Interviewer: The starting design is a nanobody against a bacterial CIA30 family protein.

The target sequence: MGGVSRETVALATIDGRRCVRLTGEVSLENNGGFIQMALDLNREGLLDASAYNGLRLLVRGNGEEYNVHLRTPDTVRPWQSYRASFSAPDEWQEVRLPFAEFQPYRLDTPLDVSRLRRLGLVAIGRPFQADLCVAEVSLY

The starting binder: QVQLQESGGGLVQAGGSLRLSCAASGNINSRWYMGWYRQAPGKEREFVAGIRLGRTKYADSVKGRFTISRDNAKNTVYLQMNSLKPEDTAVYYCAANDIFDPEPYWGQGTQVTVSS

Predicted starting complex, target first:
């Protein structure tokens, strides 16, 4: 049985901004050193982002570094994704992640931005306390 | 893969200083996270300090006393520990992670003992 870190995903308002807040301890126990919150990018299917350059996020964190994981129909296994990272300081900040910066993890297929399925905001890779708020997710 | 080797531990009197080093070898580069954790007998391993791309973070219990730094050319991270307290006694472990993997690499640890 694979391990799962404990997380809380809740709606919050911070400095007047409504956001989704991911909190929890990233732990090495249970062979699962990550916690996440996931967003479907299109309610009824896949998002075609081929006209755009990347993702724009409005975030506030605790000074830790987090991942964005993108999934497509090519990511058939749970551990596969396309990954990029960003720093989340303790203040609201715009982060831009070009699609070209997403690296395939555990697959060889290039990222097909015309078929985006899911976006994950992920605390991973080492033991730490996650506290990440996301107020906006858009394309640019 | 990646191997991590800590050094610089030892016995020191309270109020003293030690400098730990962690040399990394293998398929690692300057963009990897590197950090220090410690484990006292009977306790869980806890975060001490971390660094990536010039950004540093410290546990509250060590802020102002410990300084993490990194030599990217040597893939080596340092922990300067000043004003040591008996409570800092632990095995200190180096960790490294390429930021996308779920598990870090760990060193074997180096003992730090602070006598009162």
């Amino acid at each position: 049985m694979g391990g799962v870190s404990r997380e809380t995903v809740a709606l919050a308002t911070i400095d007047g901004r409504r956001c989704v807040r991911l909190t929890g301890e990233v732990s090495l126990e249970n062979n699962g050193g990550f916690i996440q919150m996931a967003l479907d990018l299109n309610r009824e299917g896949l998002l075609d982002a081929s006209a755009y350059n990347g993702l724009r996020l409005l975030v506030r964190g605790n000074g830790e570094e987090y991942n964005v994981h993108l999934r497509t129909p090519d990511t058939v296994r749970p551990w596969q994704s396309y990954r990029a990272s960003f720093s989340a300081p303790d203040e609201w900040q715009e982060v831009r992640l070009p699609f070209a910066e997403f690296q395939p993890y555990r697959l060889d297929t290039p990222l097909d931005v015309s078929r985006l399925r899911r976006l994950g905001l992920v605390a991973i890779g080492r033991p730490f306390q996650a506290d990440l708020c996301v107020a906006e997710v858009s394309l640019y | 893969q990646v191997q991590l080797q800590e050094s610089g531990g030892g016995l020191v009197q309270a109020g003293g200083s030690l400098r730990l080093s962690c040399a990394a070898s293998g398929n690692i580069n300057s963009r990897w996270y590197m950090g220090w954790y410690r484990q006292a007998p009977g306790k869980e391993r806890e975060f001490v300090a971390g660094i990536r791309l010039g950004r540093t973070k410290y546990a509250d219990s060590v802020k102002g006393r410990f300084t993490i730094s990194r030599d990217n050319a040597k893939n080596t991270v340092y922990l300067q520990m000043n004003s040591l307290k008996p409570e800092d006694t632990a095995v200190y472990y180096c960790a490294a992670n390429d930021i996308f993997d779920p598990e870090p690499y760990w060193g074997q640890g180096t003992q730090v003992t602070v006598s009162s």

How does it sit?

Designer: Every structure and outcome here is computed, and none is measured. Numbering runs sequentially along each chain, without an antibody scheme. The binder's CDR3 lies against target strands around Asn67, Arg83 and Tyr105. Its CDR2 pairs positive charges with target Glu64 and Glu65, while CDR1 and framework residues meet the target loop carrying Arg126 and Pro127.

Interviewer: In CDR3, Phe100 rests against target Asn67, Arg83, Ala84 and Gln103. What is your best estimate: does tyrosine in its place strengthen, weaken or preserve binding?

Designer: Weakens it greatly, by this estimate, and no reliable pose emerges. Tyrosine adds only a hydroxyl, so the site may have little tolerance for extra polarity or length.

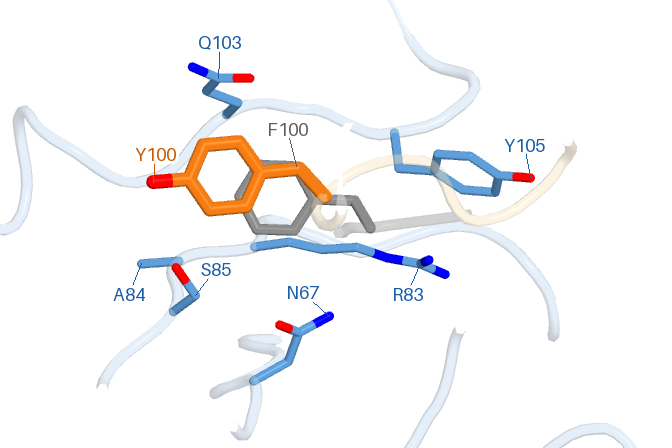
Tyrosine (orange) in place of Phe100 (gray), with target residues in blue, including Asn67, Arg83 and Tyr105. Only one of the repeated predictions is pictured each time, with dashes for its possible hydrogen bonds; some don't hold up in repeat predictions, and the text doesn't count them.

Interviewer: Also in CDR3, Ile99 touches target Glu65, Asn67 and Ser85, Asp101 hydrogen-bonds to target Tyr105, and Pro102 meets target Ile124. Could arginine, serine and alanine, respectively, give a tighter hold?

Designer: Yes, a tighter predicted hold, and this becomes the baseline. The pose shifts. Arg99 hydrogen-bonds to target Ser85, Ser101 both bonds to and lies against target Tyr105, and Ala102 adds a backbone bond to target Gly33. Removing proline frees a backbone NH, which may help, but no substitution can be credited alone.

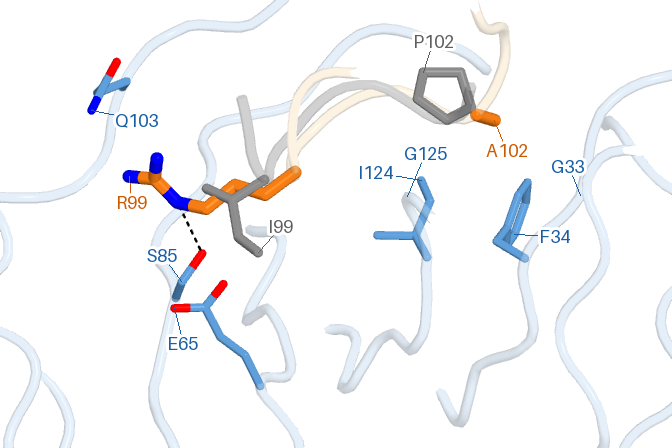
Arginine in place of Ile99 and alanine in place of Pro102, near target Gly33, Ser85 and Ile124.

Interviewer: Next comes glutamine in place of CDR1's Tyr33, which touches target Leu28, Arg126 and Pro127, with serine and aspartate replacing the new Arg99 and Ala102. Is this a weaker binder?

Designer: Yes, far weaker in the prediction, with no dependable pose. Losing the ring, shortening residue 99 or putting charge beside target Ile124 could be responsible.

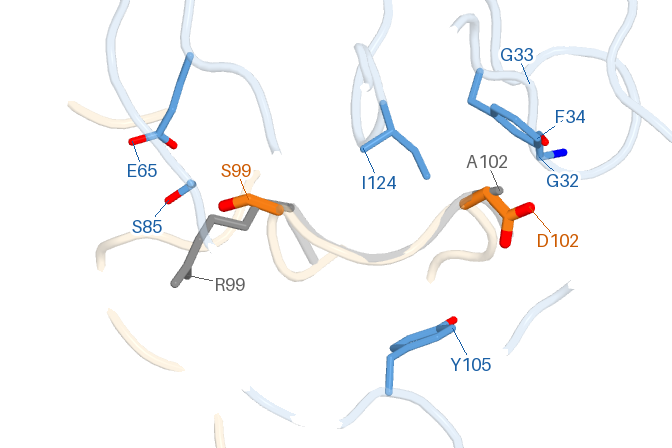
Aspartate in place of Ala102 and serine in place of Arg99, near target Gly33, Ser85 and Ile124.

Interviewer: Should methionine in place of Ser101, the partner of target Tyr105, count as a gain in binding?

Designer: No, it is predicted to lose heavily. Methionine only grazes target Tyr105, Ile124 and Gly125, and the hydrogen bond disappears. A small polar side chain seems better suited here.

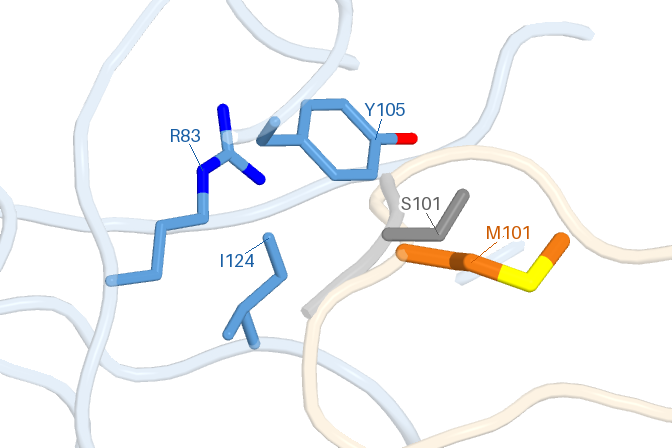
Methionine in place of Ser101, near target Arg83, Tyr105 and Ile124.

Interviewer: Asp98 in CDR3 just brushes target Gly125. Would you expect asparagine there to help engagement?

Designer: No, predicted engagement seems unaffected, so the baseline stays. Asparagine makes the same faint contact, suggesting that this charge matters little.

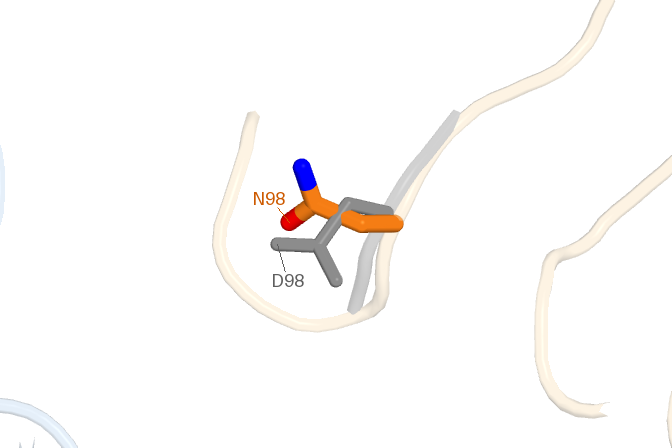
Asparagine in place of Asp98, with no target residue close enough to draw.

Interviewer: Lys57 in CDR2 now forms a salt bridge with target Glu25 and leans on Pro127. How do you estimate tyrosine in its place affects binding?

Designer: It weakens binding, by this estimate. Tyrosine hydrogen-bonds to target Glu64 and meets Phe128, but these contacts apparently fail to repay the lost charge pair.

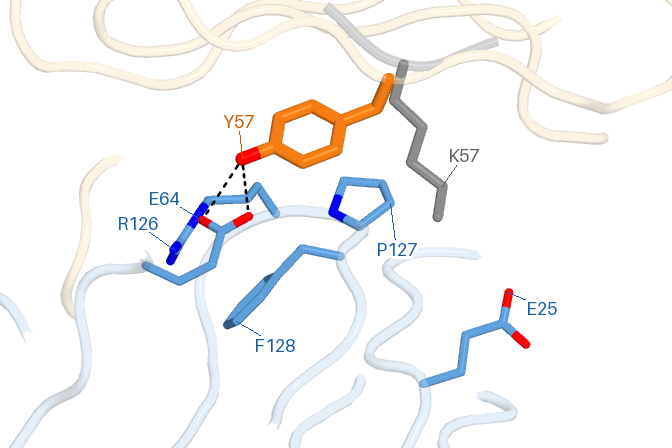
Tyrosine in place of Lys57, near target Glu25, Glu64 and Phe128.

Interviewer: This round puts asparagine in place of Tyr33, histidine in place of Arg99 and isoleucine in place of Ser101. The old residues' target partners include Pro127, Ser85 and Tyr105, respectively. Could the hold tighten?

Designer: No, the computed hold is much looser, without a trustworthy pose. Isoleucine cannot make serine's side-chain hydrogen bond, though any of the substitutions could contribute.

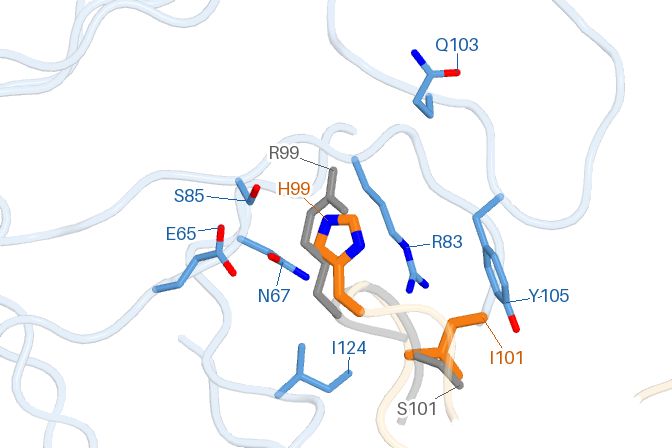
Histidine in place of Arg99 and isoleucine in place of Ser101, near target Asn67, Ser85 and Tyr105.

Interviewer: Phe100 now touches target Tyr105 as well as its original neighbours. Does histidine in its place make a weaker binder?

Designer: Yes, weaker as modelled. Histidine retains the contact and backbone bond with target Arg83 and bonds to Ser85, but loses the other packing. A smaller, polar ring probably fills the site less well.

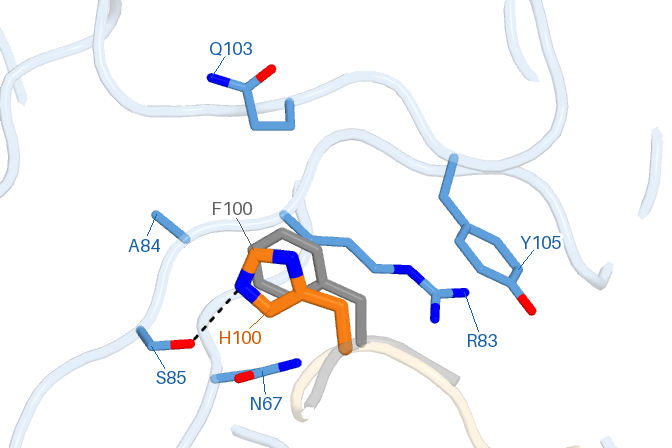
Histidine in place of Phe100, near target Arg83, Ser85 and Tyr105.

Interviewer: Glu103 in CDR3 has no lasting contact with the target. Is aspartate in its place a gain-of-binding substitution?

Designer: Yes, it gains predicted binding and joins the baseline. Asp103 forms a salt bridge with target Arg106. The charge is unchanged, so the shorter side chain presumably positions it better.

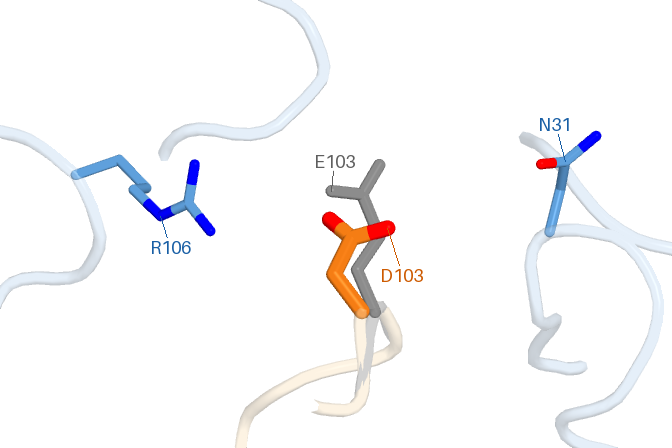
Aspartate in place of Glu103, near target Asn31 and Arg106.

Interviewer: Arg52 in CDR2 pairs with target Glu65 but sits near the target's like-charged Arg126. Would phenylalanine there help, with tyrosine in place of Lys57 by target Glu25 and asparagine in place of Asp98 by target Gly125?

Designer: No, the combination is expected to hinder engagement. Phe52 lies against target Glu65 and Arg126, and Tyr57 hydrogen-bonds to target Glu64 and Arg126. The CDR2 salt bridges are gone, which likely outweighs any relief from repulsion.

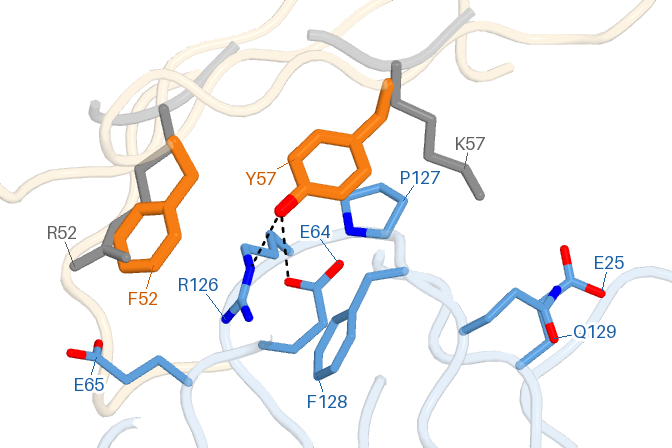
Tyrosine in place of Lys57 and phenylalanine in place of Arg52, near target Glu25, Glu65 and Arg126.

Interviewer: Take those same substitutions at Lys57 and Asp98, but with glycine in place of CDR2's Leu53, which has no regular target partner. What is your estimate?

Designer: Binding weakens sharply, by this estimate. Tyr57 again gives up the bridge to target Glu25, and Gly53 finds no stable contact. Glycine might loosen the loop, but the contacts don't explain the size of the drop.

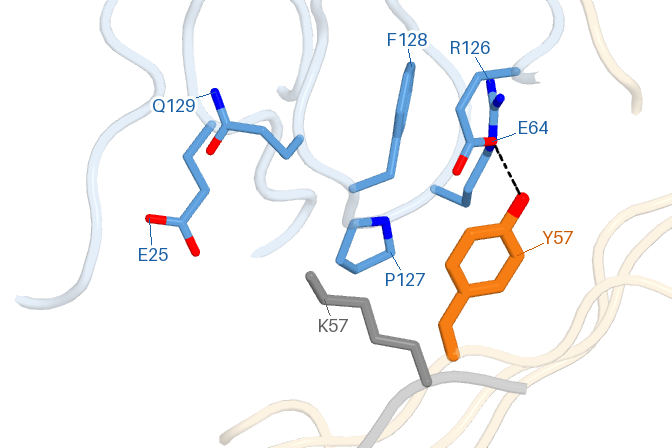
Tyrosine in place of Lys57, near target Glu25, Glu64, Arg126 and Phe128.

Interviewer: Consider arginine in place of Tyr33, glutamate in place of Arg99 and asparagine in place of Asp103, whose target partners include Pro127, Ser85 and Arg106, respectively. Could that grip more tightly?

Designer: No, the predicted grip is far looser, and the pose shifts. Arg33 pairs with target Glu65 but approaches the target's positive Arg126. Glu99 lacks the bond to target Ser85, and Asn103 trades the salt bridge for bonds to the target backbone at Asn31 and Gly32. Each could carry a cost.

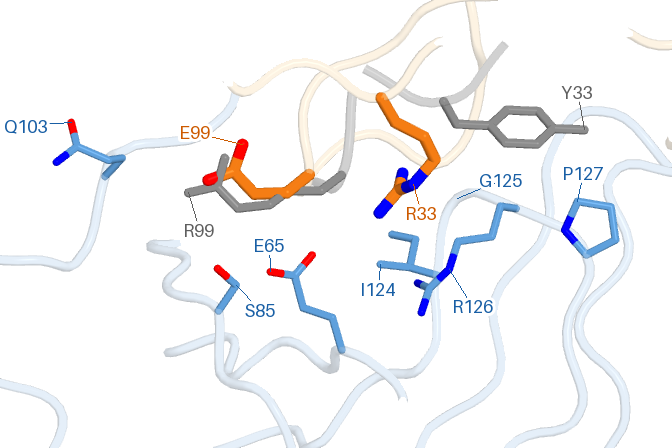
Arginine in place of Tyr33 and glutamate in place of Arg99, near target Glu65, Ser85 and Arg126.

Interviewer: The binder's Arg52, Lys57 and Ser101 engage target Glu65, Glu25 and Tyr105. Do glutamate, tyrosine and leucine in their respective places make it a weaker binder?

Designer: Yes, it is predicted to be much weaker, and its placement is uncertain. Glutamate may repel target Glu65, while the other substitutions remove side chains that already appear useful.

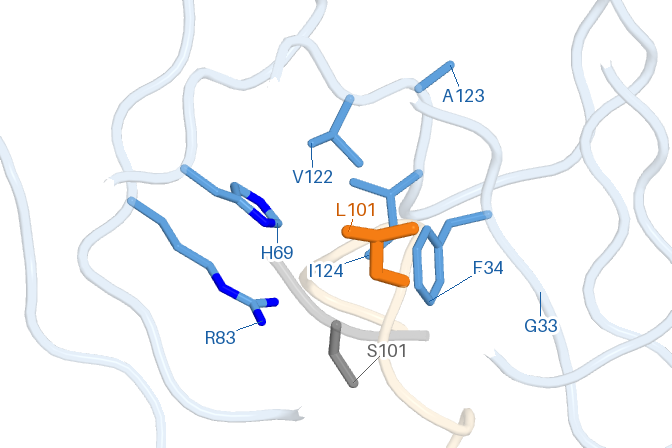
Leucine in place of Ser101, laid onto the earlier design's pose, near target Phe34, Arg83 and Ile124.

Interviewer: Should aspartate in place of Phe100, nestled among target Asn67, Arg83, Ala84, Gln103 and Tyr105, be considered a gain?

Designer: No, the computed loss of binding is large. Aspartate hydrogen-bonds to target Asn67 but no longer reaches Ala84 or Gln103, and the binder's Arg99 loses its backbone bond to Asn67. Replacing a broad nonpolar surface with a charge probably costs both packing and solvation.

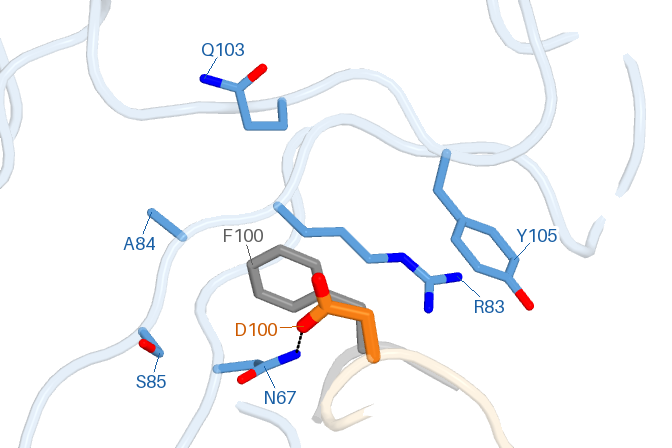
Aspartate in place of Phe100, near target Asn67, Arg83 and Ala84.

Interviewer: CDR1's Arg31 skims target Glu65, Ala102 sits against target Gly33 and Ile124, and Asp103 pairs with target Arg106. Would you expect serine, valine and leucine, respectively, to help?

Designer: No, they are expected to hinder engagement severely, and no convincing pose is found. Leucine cannot form the salt bridge, and valine may crowd its neighbours, but the effects cannot be separated.

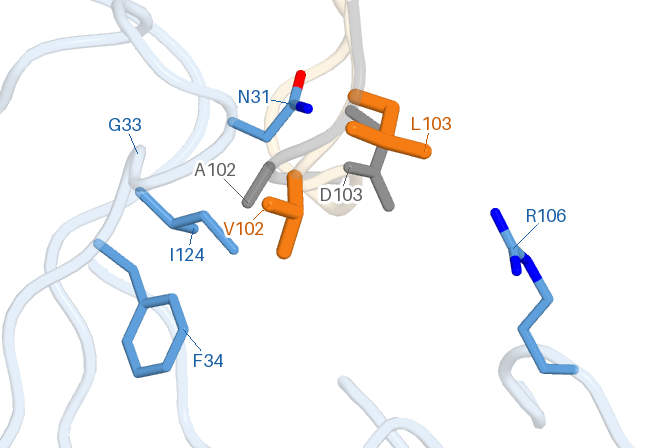
Valine in place of Ala102 and leucine in place of Asp103, near target Gly33, Arg106 and Ile124.

Interviewer: Back at the site around target Asn67 and Arg83, does asparagine in place of Phe100 strengthen, weaken or preserve binding?

Designer: Weakens it greatly, by this estimate. Its contacts mirror aspartate's although it is neutral, so charge alone seems an insufficient explanation. The site appears to prefer a plain hydrophobic ring.

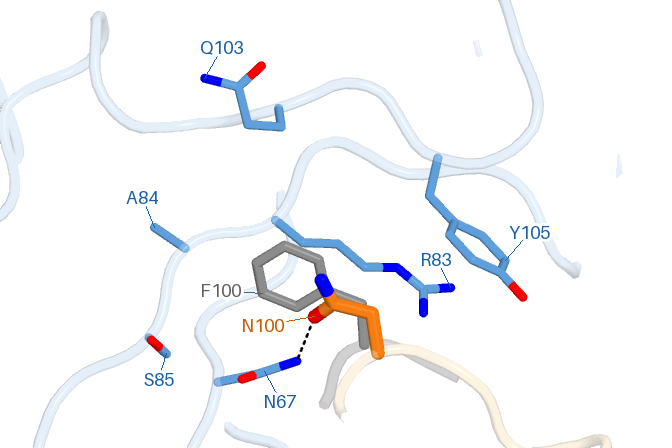
Asparagine in place of Phe100, near target Asn67, Arg83 and Tyr105.

Interviewer: Arg55 in CDR2 hydrogen-bonds to the backbone of target Gly63. Could tyrosine in its place give a tighter hold?

Designer: No, a far looser predicted hold. Tyrosine finds no lasting partner, and the binder's Phe100 loses touch with target Tyr105. Arginine's long, flexible side chain may reach a backbone carbonyl that the stiff ring cannot.

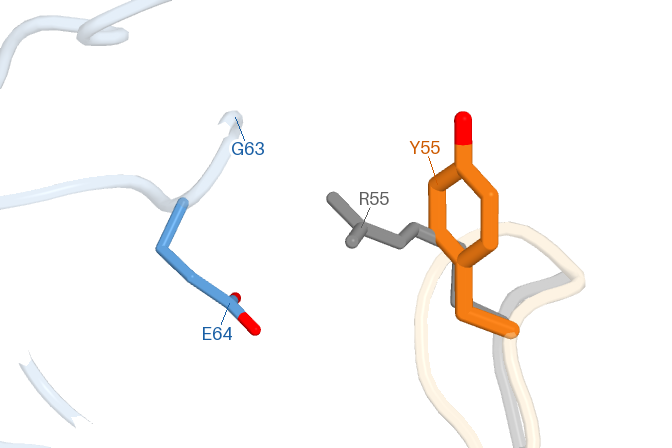
Tyrosine in place of Arg55, near target Gly63 and Glu64.

Interviewer: This round has histidine in place of Arg52, arginine in place of Lys57 and tyrosine in place of Asp98, beside target Glu65, Glu25 and Gly125, respectively. Is the binder weaker?

Designer: Yes, much weaker as modelled. Arg57 keeps the bridge to target Glu25, but His52 replaces the one to target Glu65 with a hydrogen bond, and Tyr98 has no consistent contact. The binder's Tyr33, Tyr37 and Glu44 also lose contacts with the target loop from Leu28 to Asn30. These losses may add up, though no single substitution can be blamed.

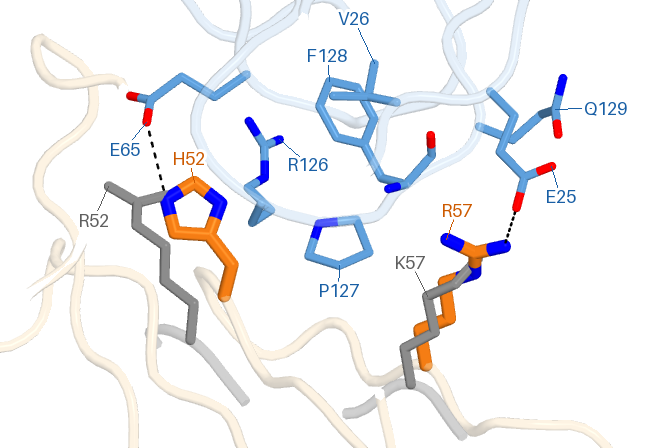
Arginine in place of Lys57 and histidine in place of Arg52, near target Glu25, Glu65 and Arg126.

Interviewer: Which design comes out best overall?

Designer: The one with arginine in place of Ile99, serine in place of Asp101, alanine in place of Pro102 and aspartate in place of Glu103. It is predicted to bind far better than the starting design, with moderate confidence in the modelled interface.

Its sequence: QVQLQESGGGLVQAGGSLRLSCAASGNINSRWYMGWYRQAPGKEREFVAGIRLGRTKYADSVKGRFTISRDNAKNTVYLQMNSLKPEDTAVYYCAANDRFSADPYWGQGTQVTVSS

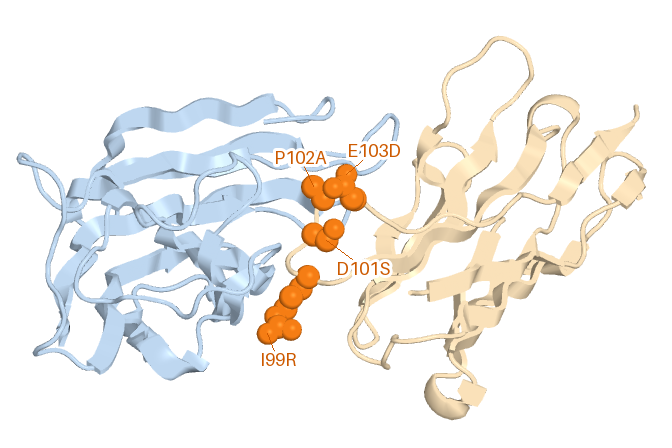
The whole final complex, with the target pale blue, the binder pale orange and the side chains that differ from the start as orange spheres.

Interviewer: What does this target want from a binder?

Designer: The predictions favor a CDR3 anchored by a nonpolar ring, Phe100, among target Asn67, Arg83, Ala84, Gln103 and Tyr105. Beside it they favor a small hydrogen-bonding residue at 101 for target Tyr105 and a short acid at 103 for target Arg106. Arginine at 99 reaches target Ser85 and alanine at 102 fits against target Ile124, though neither is assessed alone.

In CDR2, they favor long positive side chains at 52, 55 and 57, facing target Glu65, the Gly63 backbone and Glu25. In CDR1, Tyr33 lays a ring against target Leu28, Arg126 and Pro127. The evidence for 33 and 52 comes only from combined substitutions.

They disfavor polar or charged replacements for Phe100, even tyrosine, as well as bulky hydrophobic residues at 101 and aromatic rings in place of CDR2's positive charges.